# Minibinder replacements against a Mycobacteriales ferredoxin

The binder covered a patch of short helices, loops and a strand on ferredoxin from Mycobacteriales. This surface combined small and aliphatic side chains with accessible backbone groups and several glutamates. All structures and outcomes described here were predicted, and none came from a binding measurement.

Target sequence: MKVRVNPDRCVGNGICEAVAPELFIVEDDGQARLLVDDIPAAQHELATEAVQSCPAQALDILDTERRP

Starting minibinder, 92 residues: SLSEAYAKLAKEVVDALKEAKTPKEAVEAIKDIAIRYIDMFAKKNVAKVLKTIGEAVEENAEDAGFDEKEINKELSKVMKKIARYIRRKFNQ

The starting binder met the target through helices 3 and 4. Each design applied its replacements to the running best, initially the starting sequence. Replacements always refer to the binder, and target residues are marked as such.

## Design 1: K44Q and G54N

With K44Q and G54N, the design scored far below the starting binder, which remained the running best. In helix 3, K44 had only grazed target E49, and G54 had sat just within reach of target I15 and P55. The variant gave no reliable binding pose. Asparagine may have crowded a space that glycine left open, although the loss of a positive charge near a glutamate could also have mattered.

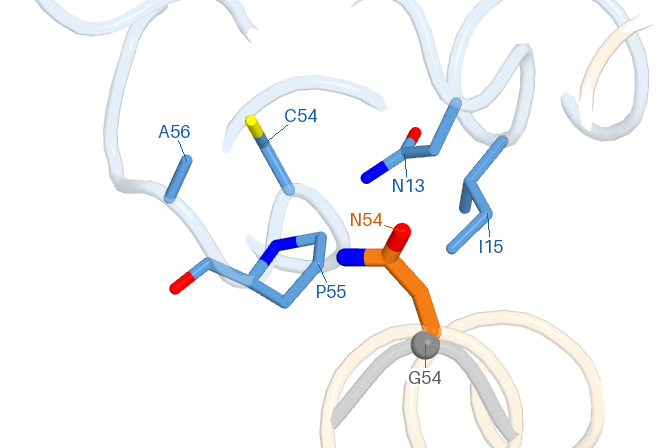
G54N laid onto the earlier pose, with the old residue gray, the new one orange and target N13, I15, C54, P55 and A56 blue. Dashes in these pictures mark polar contacts in a single prediction; the text counts only contacts that most of the models share.

## Design 2: K8E, T22S and K43P

The replacements K8E, T22S and K43P left predicted binding about the same and were not kept. These positions, in helix 1, a loop and helix 3 respectively, had no lasting contact with the target before or after. That probably explains why even a charge reversal and a proline were tolerated.

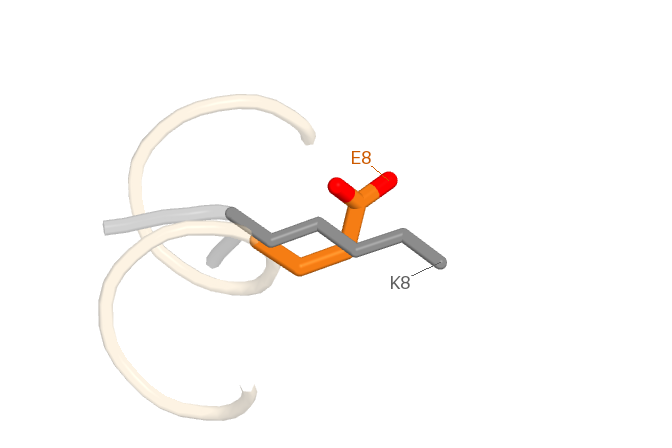
K8E, with no target residue near enough to be drawn.

## Design 3: E58M and E68A

The modelled interface improved with E58M and E68A, and this design became the running best. E58 in helix 3 had rested against target P55, whereas methionine reached both target P55 and A56. A flexible nonpolar chain plausibly suited proline and alanine better than a carboxylate did.

Position 68 in helix 4 stayed out of contact, but removing its charge may have helped near an acidic target, so neither replacement can take sole credit. Elsewhere, binder R87 gained a salt bridge to target E22, and binder A83 lost contact with target A18.

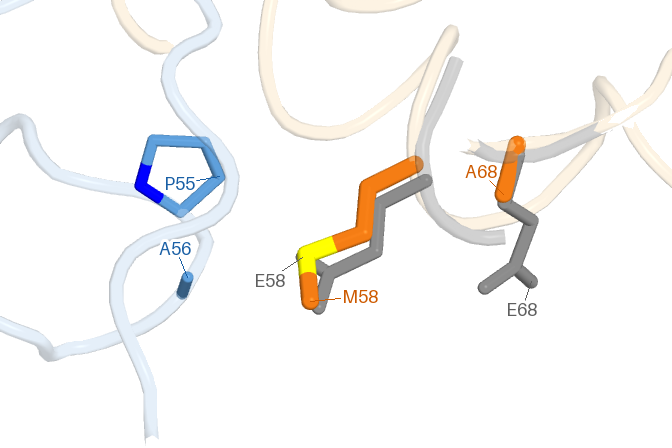
E58M and E68A, shown with target P55 and A56.

## Design 4: A47F and N72G

The calculation strongly disfavored A47F with N72G, and both were dropped. A47 in helix 3 had fitted against target V19 and E49, while N72 in helix 4 had lain against target V11 and N13. No dependable complex emerged afterward. The phenyl ring may have been too large for the alanine's site, and glycine may have both removed a contact and loosened helix 4.

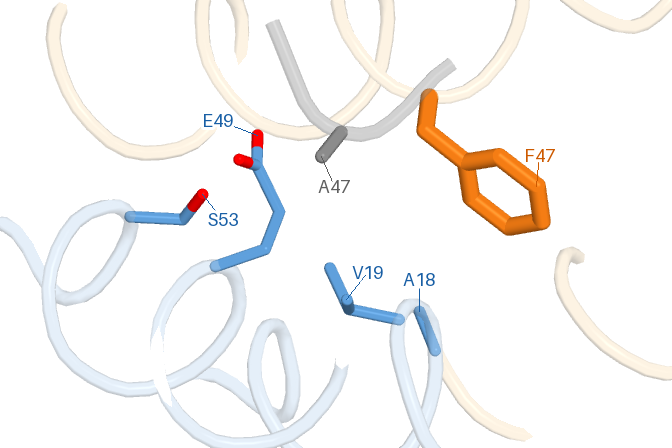
A47F, shown with target A18, V19, E49 and S53.

## Design 5: M58W and M79W

Carrying M58W and M79W, this design underperformed the running best by a wide margin in silico and was set aside. M58 had covered target P55 and A56, and M79 in helix 4 had lain across target G14, I15 and A18. The variant could not be placed on the target with any certainty. Methionine can bend to follow a surface, and a rigid indole probably could not do so at one or both sites.

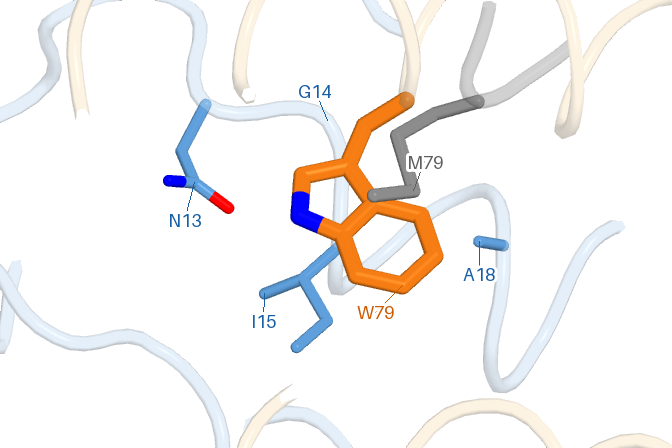
M79W, shown with target N13, G14, I15 and A18.

## Design 6: A47R and M58E

Together, A47R and M58E were predicted to weaken binding, so the running best stood. R47 kept the contacts with target V19 and E49, reached target L46 and formed a salt bridge with target E49. Binder S76 also gained a hydrogen bond to the backbone of target G12 and a contact with target N13.

However, the restored E58 touched target P55 without reaching A56, and binder R87 lost its salt bridge to target E22. Giving up the methionine may have outweighed the gains, or arginine may have carried a cost of its own.

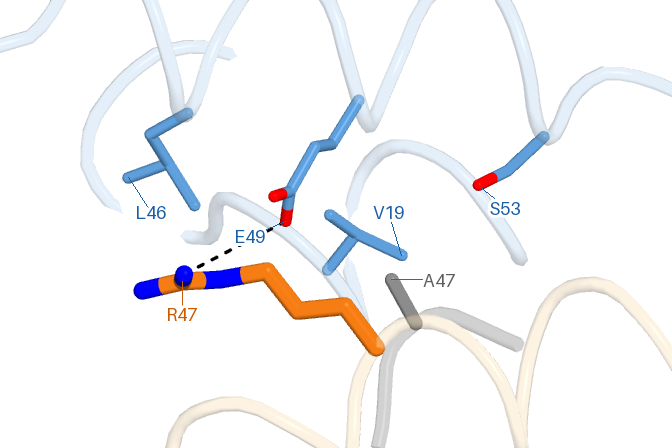
A47R, shown with target V19, L46, E49 and S53.

## Design 7: A7D and N72G

A7D paired with N72G scored far below the running best and was discarded. A7 in helix 1 had made no regular target contact, whereas N72 had met target V11 and N13. As in design 4, no trustworthy pose was found. The shared N72G was therefore a suspect, but aspartate at position 7 could have disturbed the binder's own fold.

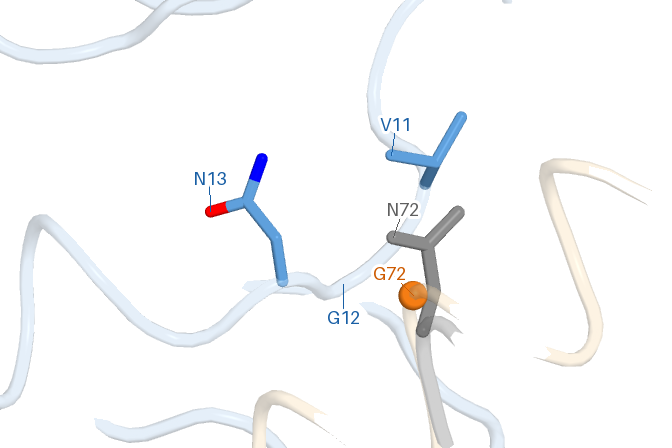
N72G, shown with target V11, G12 and N13.

## Design 8: D15N, A47G and E55V

The combination of D15N, A47G and E55V outperformed the running best in silico, and all three were carried forward. Where A47 had leaned on target V19 and E49, G47 made backbone hydrogen bonds to target E49 and S53. Removing the methyl group apparently let helix 3 approach more closely. In the same helix, V55 settled against target P55, which E55 had only brushed, giving the proline ring another nonpolar neighbor.

Position 15 in helix 1 remained off the interface. Binder L50 exchanged target V19 for I15, binder A83 regained target A18, and binder R87 lost its salt bridge to target E22. The contributions of the three replacements could not be separated.

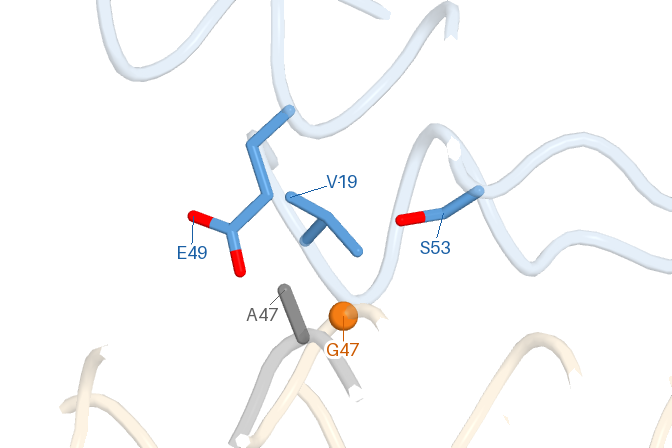
A47G, shown with target V19, E49 and S53.

## Design 9: L50R, K51S, K80I and A83K

The modelled interface deteriorated sharply with L50R, K51S, K80I and A83K, and none was retained. In helix 3, L50 had contacted target I15 and A18, while K51 had hydrogen-bonded to the backbone of target Q52 and touched target S53. In helix 4, K80 had made a salt bridge with target E17 and a hydrogen bond to the backbone of target V26, and A83 had met target A18 and P21.

No clear binding mode remained. Putting long charged chains at two nonpolar sites while removing two lysine interactions offered several possible causes.

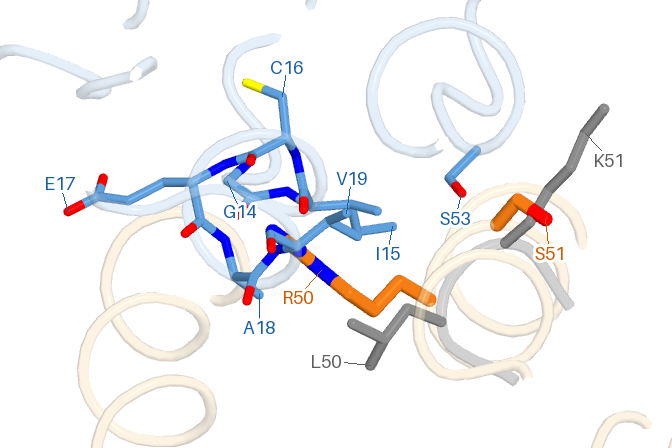
L50R and K51S laid onto the earlier pose, with target residues including I15, E17, A18, V19 and S53.

## Design 10: L50F and K80E

L50F with K80E was predicted to weaken binding greatly, leaving the running best unchanged. L50 had sat against target I15 and A18, and K80 had engaged target E17 and V26, but the variant had no well-defined pose. Glutamate at position 80 would be expected to repel target E17 and could not donate the lysine's hydrogen bond. The larger ring at position 50 may have added strain.

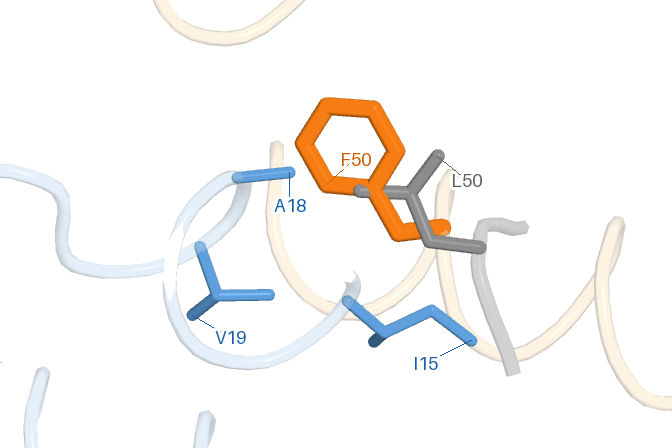
L50F, shown with target I15, A18 and V19.

## Design 11: L50F and M58I

Combining L50F with M58I gave a design that scored far below the running best and was not adopted. F50 kept target I15 and A18 and added V19, while I58 touched target P55 and A56 as methionine had. Only the contact between binder A83 and target P21 was lost, so the contacts did not readily explain so large a drop. Phenylalanine may have shifted the helices, or branched isoleucine may have fitted less well than methionine.

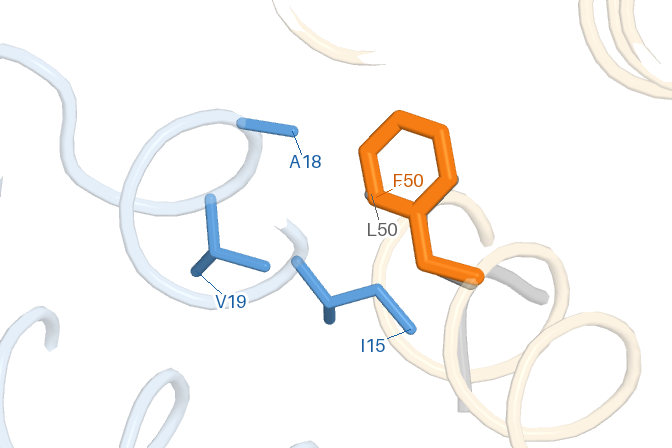
L50F in this design, beside target I15, A18 and V19.

## Design 12: S76Q and A83I

S76Q and A83I were heavily disfavored by the calculation and went no further. Both enlarged small residues in helix 4. S76 had shared a backbone-to-backbone hydrogen bond with target N13, and A83 had nestled against target A18 and P21. The variant found no convincing placement, perhaps because the added bulk held the helix too far from the target.

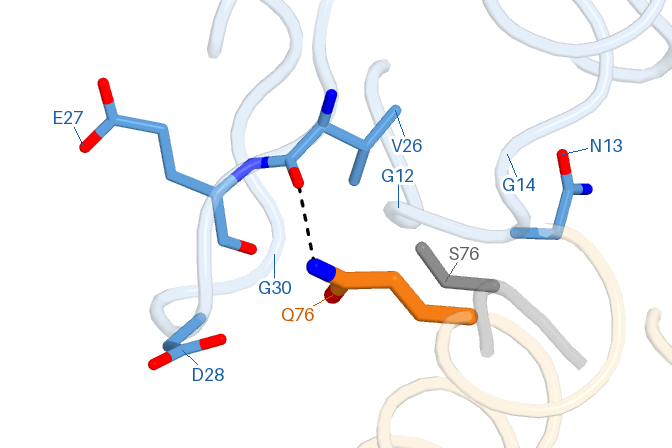
S76Q, shown with target residues including G12, N13, G14, V26 and D28.

## Design 13: V57I and V78A

V57I and V78A were predicted to strengthen binding, and both entered the running best. Neither position 57 in helix 3 nor position 78 in helix 4 touched the target consistently, before or after. Binder L50 lost its contact with target A18, so the contacts did not account for the gain. One possibility is that the binder's helices fitted together better.

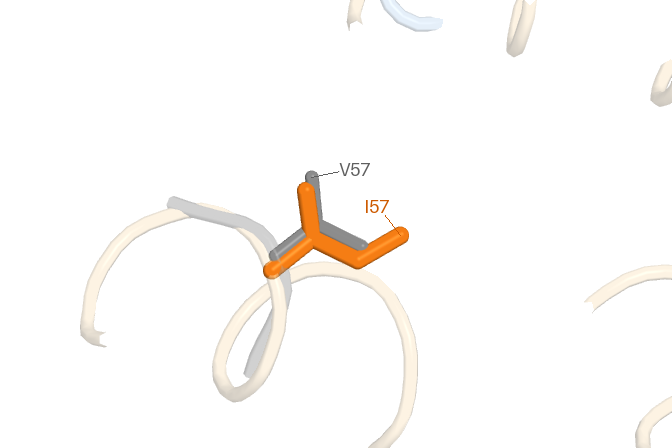
V57I, with no target residue close enough to appear.

## Design 14: I35K, F41L, A42P and K48M

With I35K, F41L, A42P and K48M, the design scored above the running best and took its place. Position 35 in helix 2 and loop positions 41 and 42 stayed off the interface, and M48 in helix 3 only skimmed target S53, as lysine had. No new contact explained the result. Proline may have stiffened the loop leading into helix 3, but no replacement was tested alone.

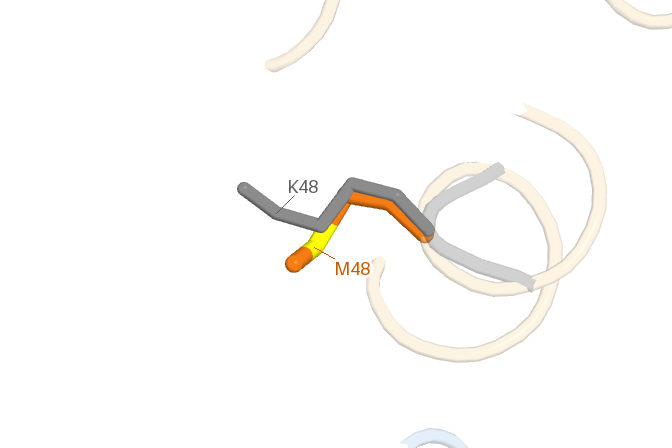
K48M, with no target residue within drawing distance.

## Design 15: L50V, N72A, M79W and I86F

The set L50V, N72A, M79W and I86F underperformed severely in silico and was rejected. L50 had contacted target I15, N72 had met target V11, and M79 had spanned target G14, I15 and A18. I86 in helix 4 had lightly touched target A18. As with M79W in design 5, no reliable complex was predicted. That was consistent with tryptophan being too bulky there, although the smaller residues at 50 and 72 or the ring at 86 could also have been responsible.

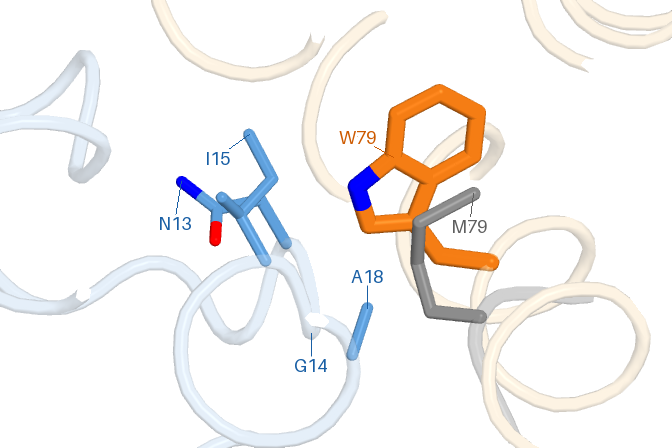
M79W in this design, beside target N13, G14, I15 and A18.

## Design 16: S3M and V49I

S3M and V49I scored about level with the running best and were not carried forward. Neither position 3 in helix 1 nor position 49 in helix 3 engaged the target in either form, so the added nonpolar bulk presumably had little to offer the interface.

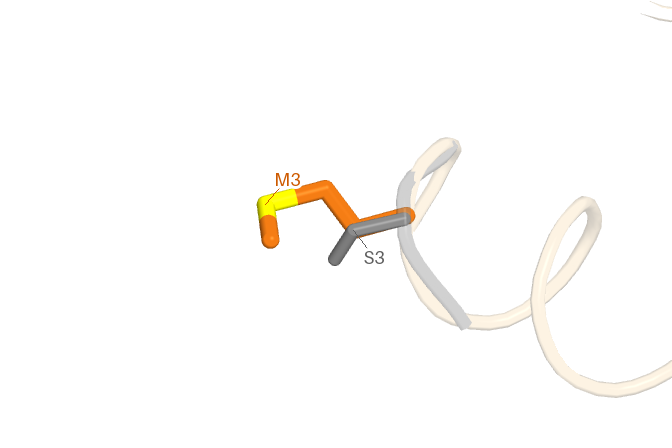
S3M, with no target residue near enough to be shown.

## Design 17: K8E and D67S

The calculation neither favored nor disfavored K8E with D67S, and the running best stayed. Position 8 in helix 1 and loop position 67 lacked persistent target contacts before and after. As in design 2, reversing the charge at position 8 appeared to be tolerated.

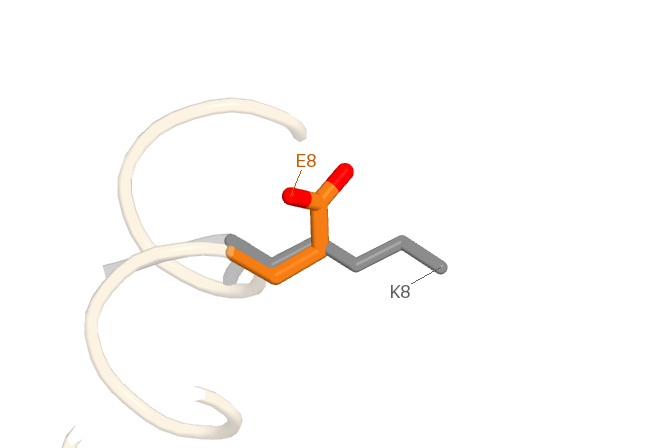
K8E in this design, too far from the target for any of its residues to be drawn.

## Design 18: S3M and I71V

Predicted binding was essentially unchanged by S3M and I71V, and neither was kept. Position 3 again stayed clear of the interface. Position 71 lay next to binder N72 in helix 4 but held no target contact as isoleucine or valine, which probably made the trimming easy to accommodate.

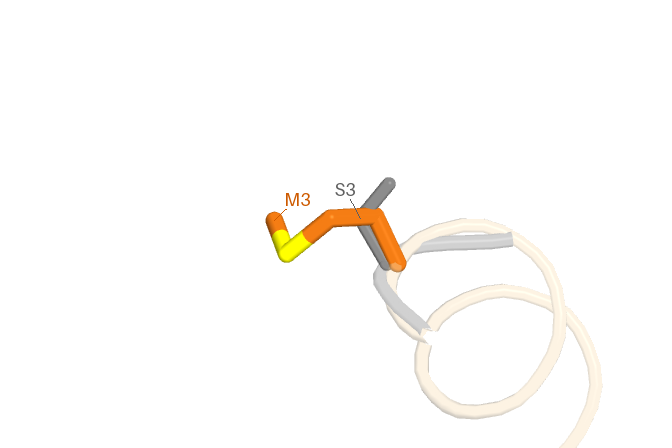
S3M in this design, with no target residue in range.

## Design 19: M48T and G54W

With M48T and G54W, the modelled interface deteriorated greatly, and the running best was retained. M48 had made only glancing contact with target S53, as had G54 with target I15 and P55. The variant had no credible pose. Together with design 1, this suggested that helix 3 passed too close to the target to fit a sizable side chain at position 54, though both designs included a second replacement.

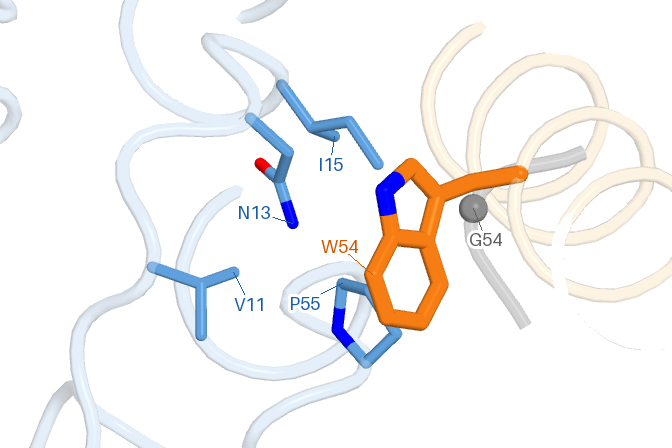
G54W, shown with target V11, N13, I15 and P55.

## The accumulated replacements

Design 14 was the overall best, scoring far above the starting binder with a well-defined predicted interface. It carried D15N, I35K, F41L, A42P, A47G, K48M, E55V, V57I, E58M, E68A and V78A.

Final sequence: SLSEAYAKLAKEVVNALKEAKTPKEAVEAIKDIAKRYIDMLPKKNVGMVLKTIGVAIMENAEDAGFDAKEINKELSKAMKKIARYIRRKFNQ

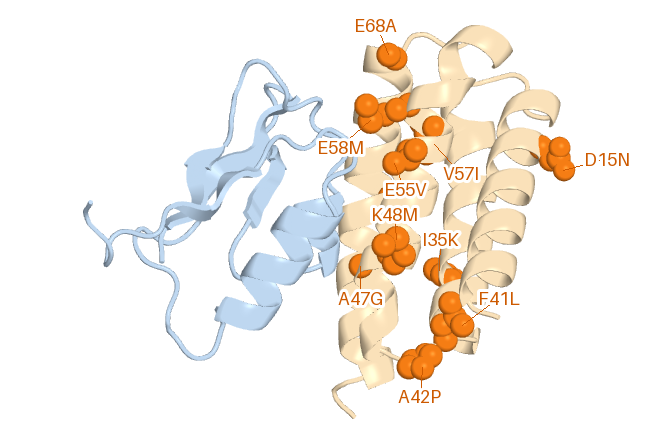
The whole final complex, with the target pale blue, the binder pale orange and side chains that differ from the start as orange spheres.

## What the predictions favored for this target

On helix 3, the predictions favored a close approach and flexible or modestly sized nonpolar side chains. G47 hydrogen-bonded through its backbone to target E49 and S53, L50 met target I15, and G54 appeared to leave needed room. V55 and M58 covered target P55, with M58 extending to target A56. K51 added a hydrogen bond to the backbone of target Q52.

On helix 4, the favored designs kept the original interface residues. N72 met target V11, L75 and the backbone of S76 engaged target N13, and flexible M79 lay across target G14, I15 and A18. K80 supplied a positive charge for target E17 and a donor for the backbone of target V26, while small A83 fitted against target A18 and P21.

The calculation disfavored designs with aromatic residues at binder positions 47, 50, 54, 58 or 79, larger residues at 76 and 83, or the loss of N72 or K80. Because replacements always came in groups, these preferences remain inferences. Overall, the predictions favored small residues where the helices ran close to the target, aliphatic ones around target I15 and P55, and a lysine facing target E17.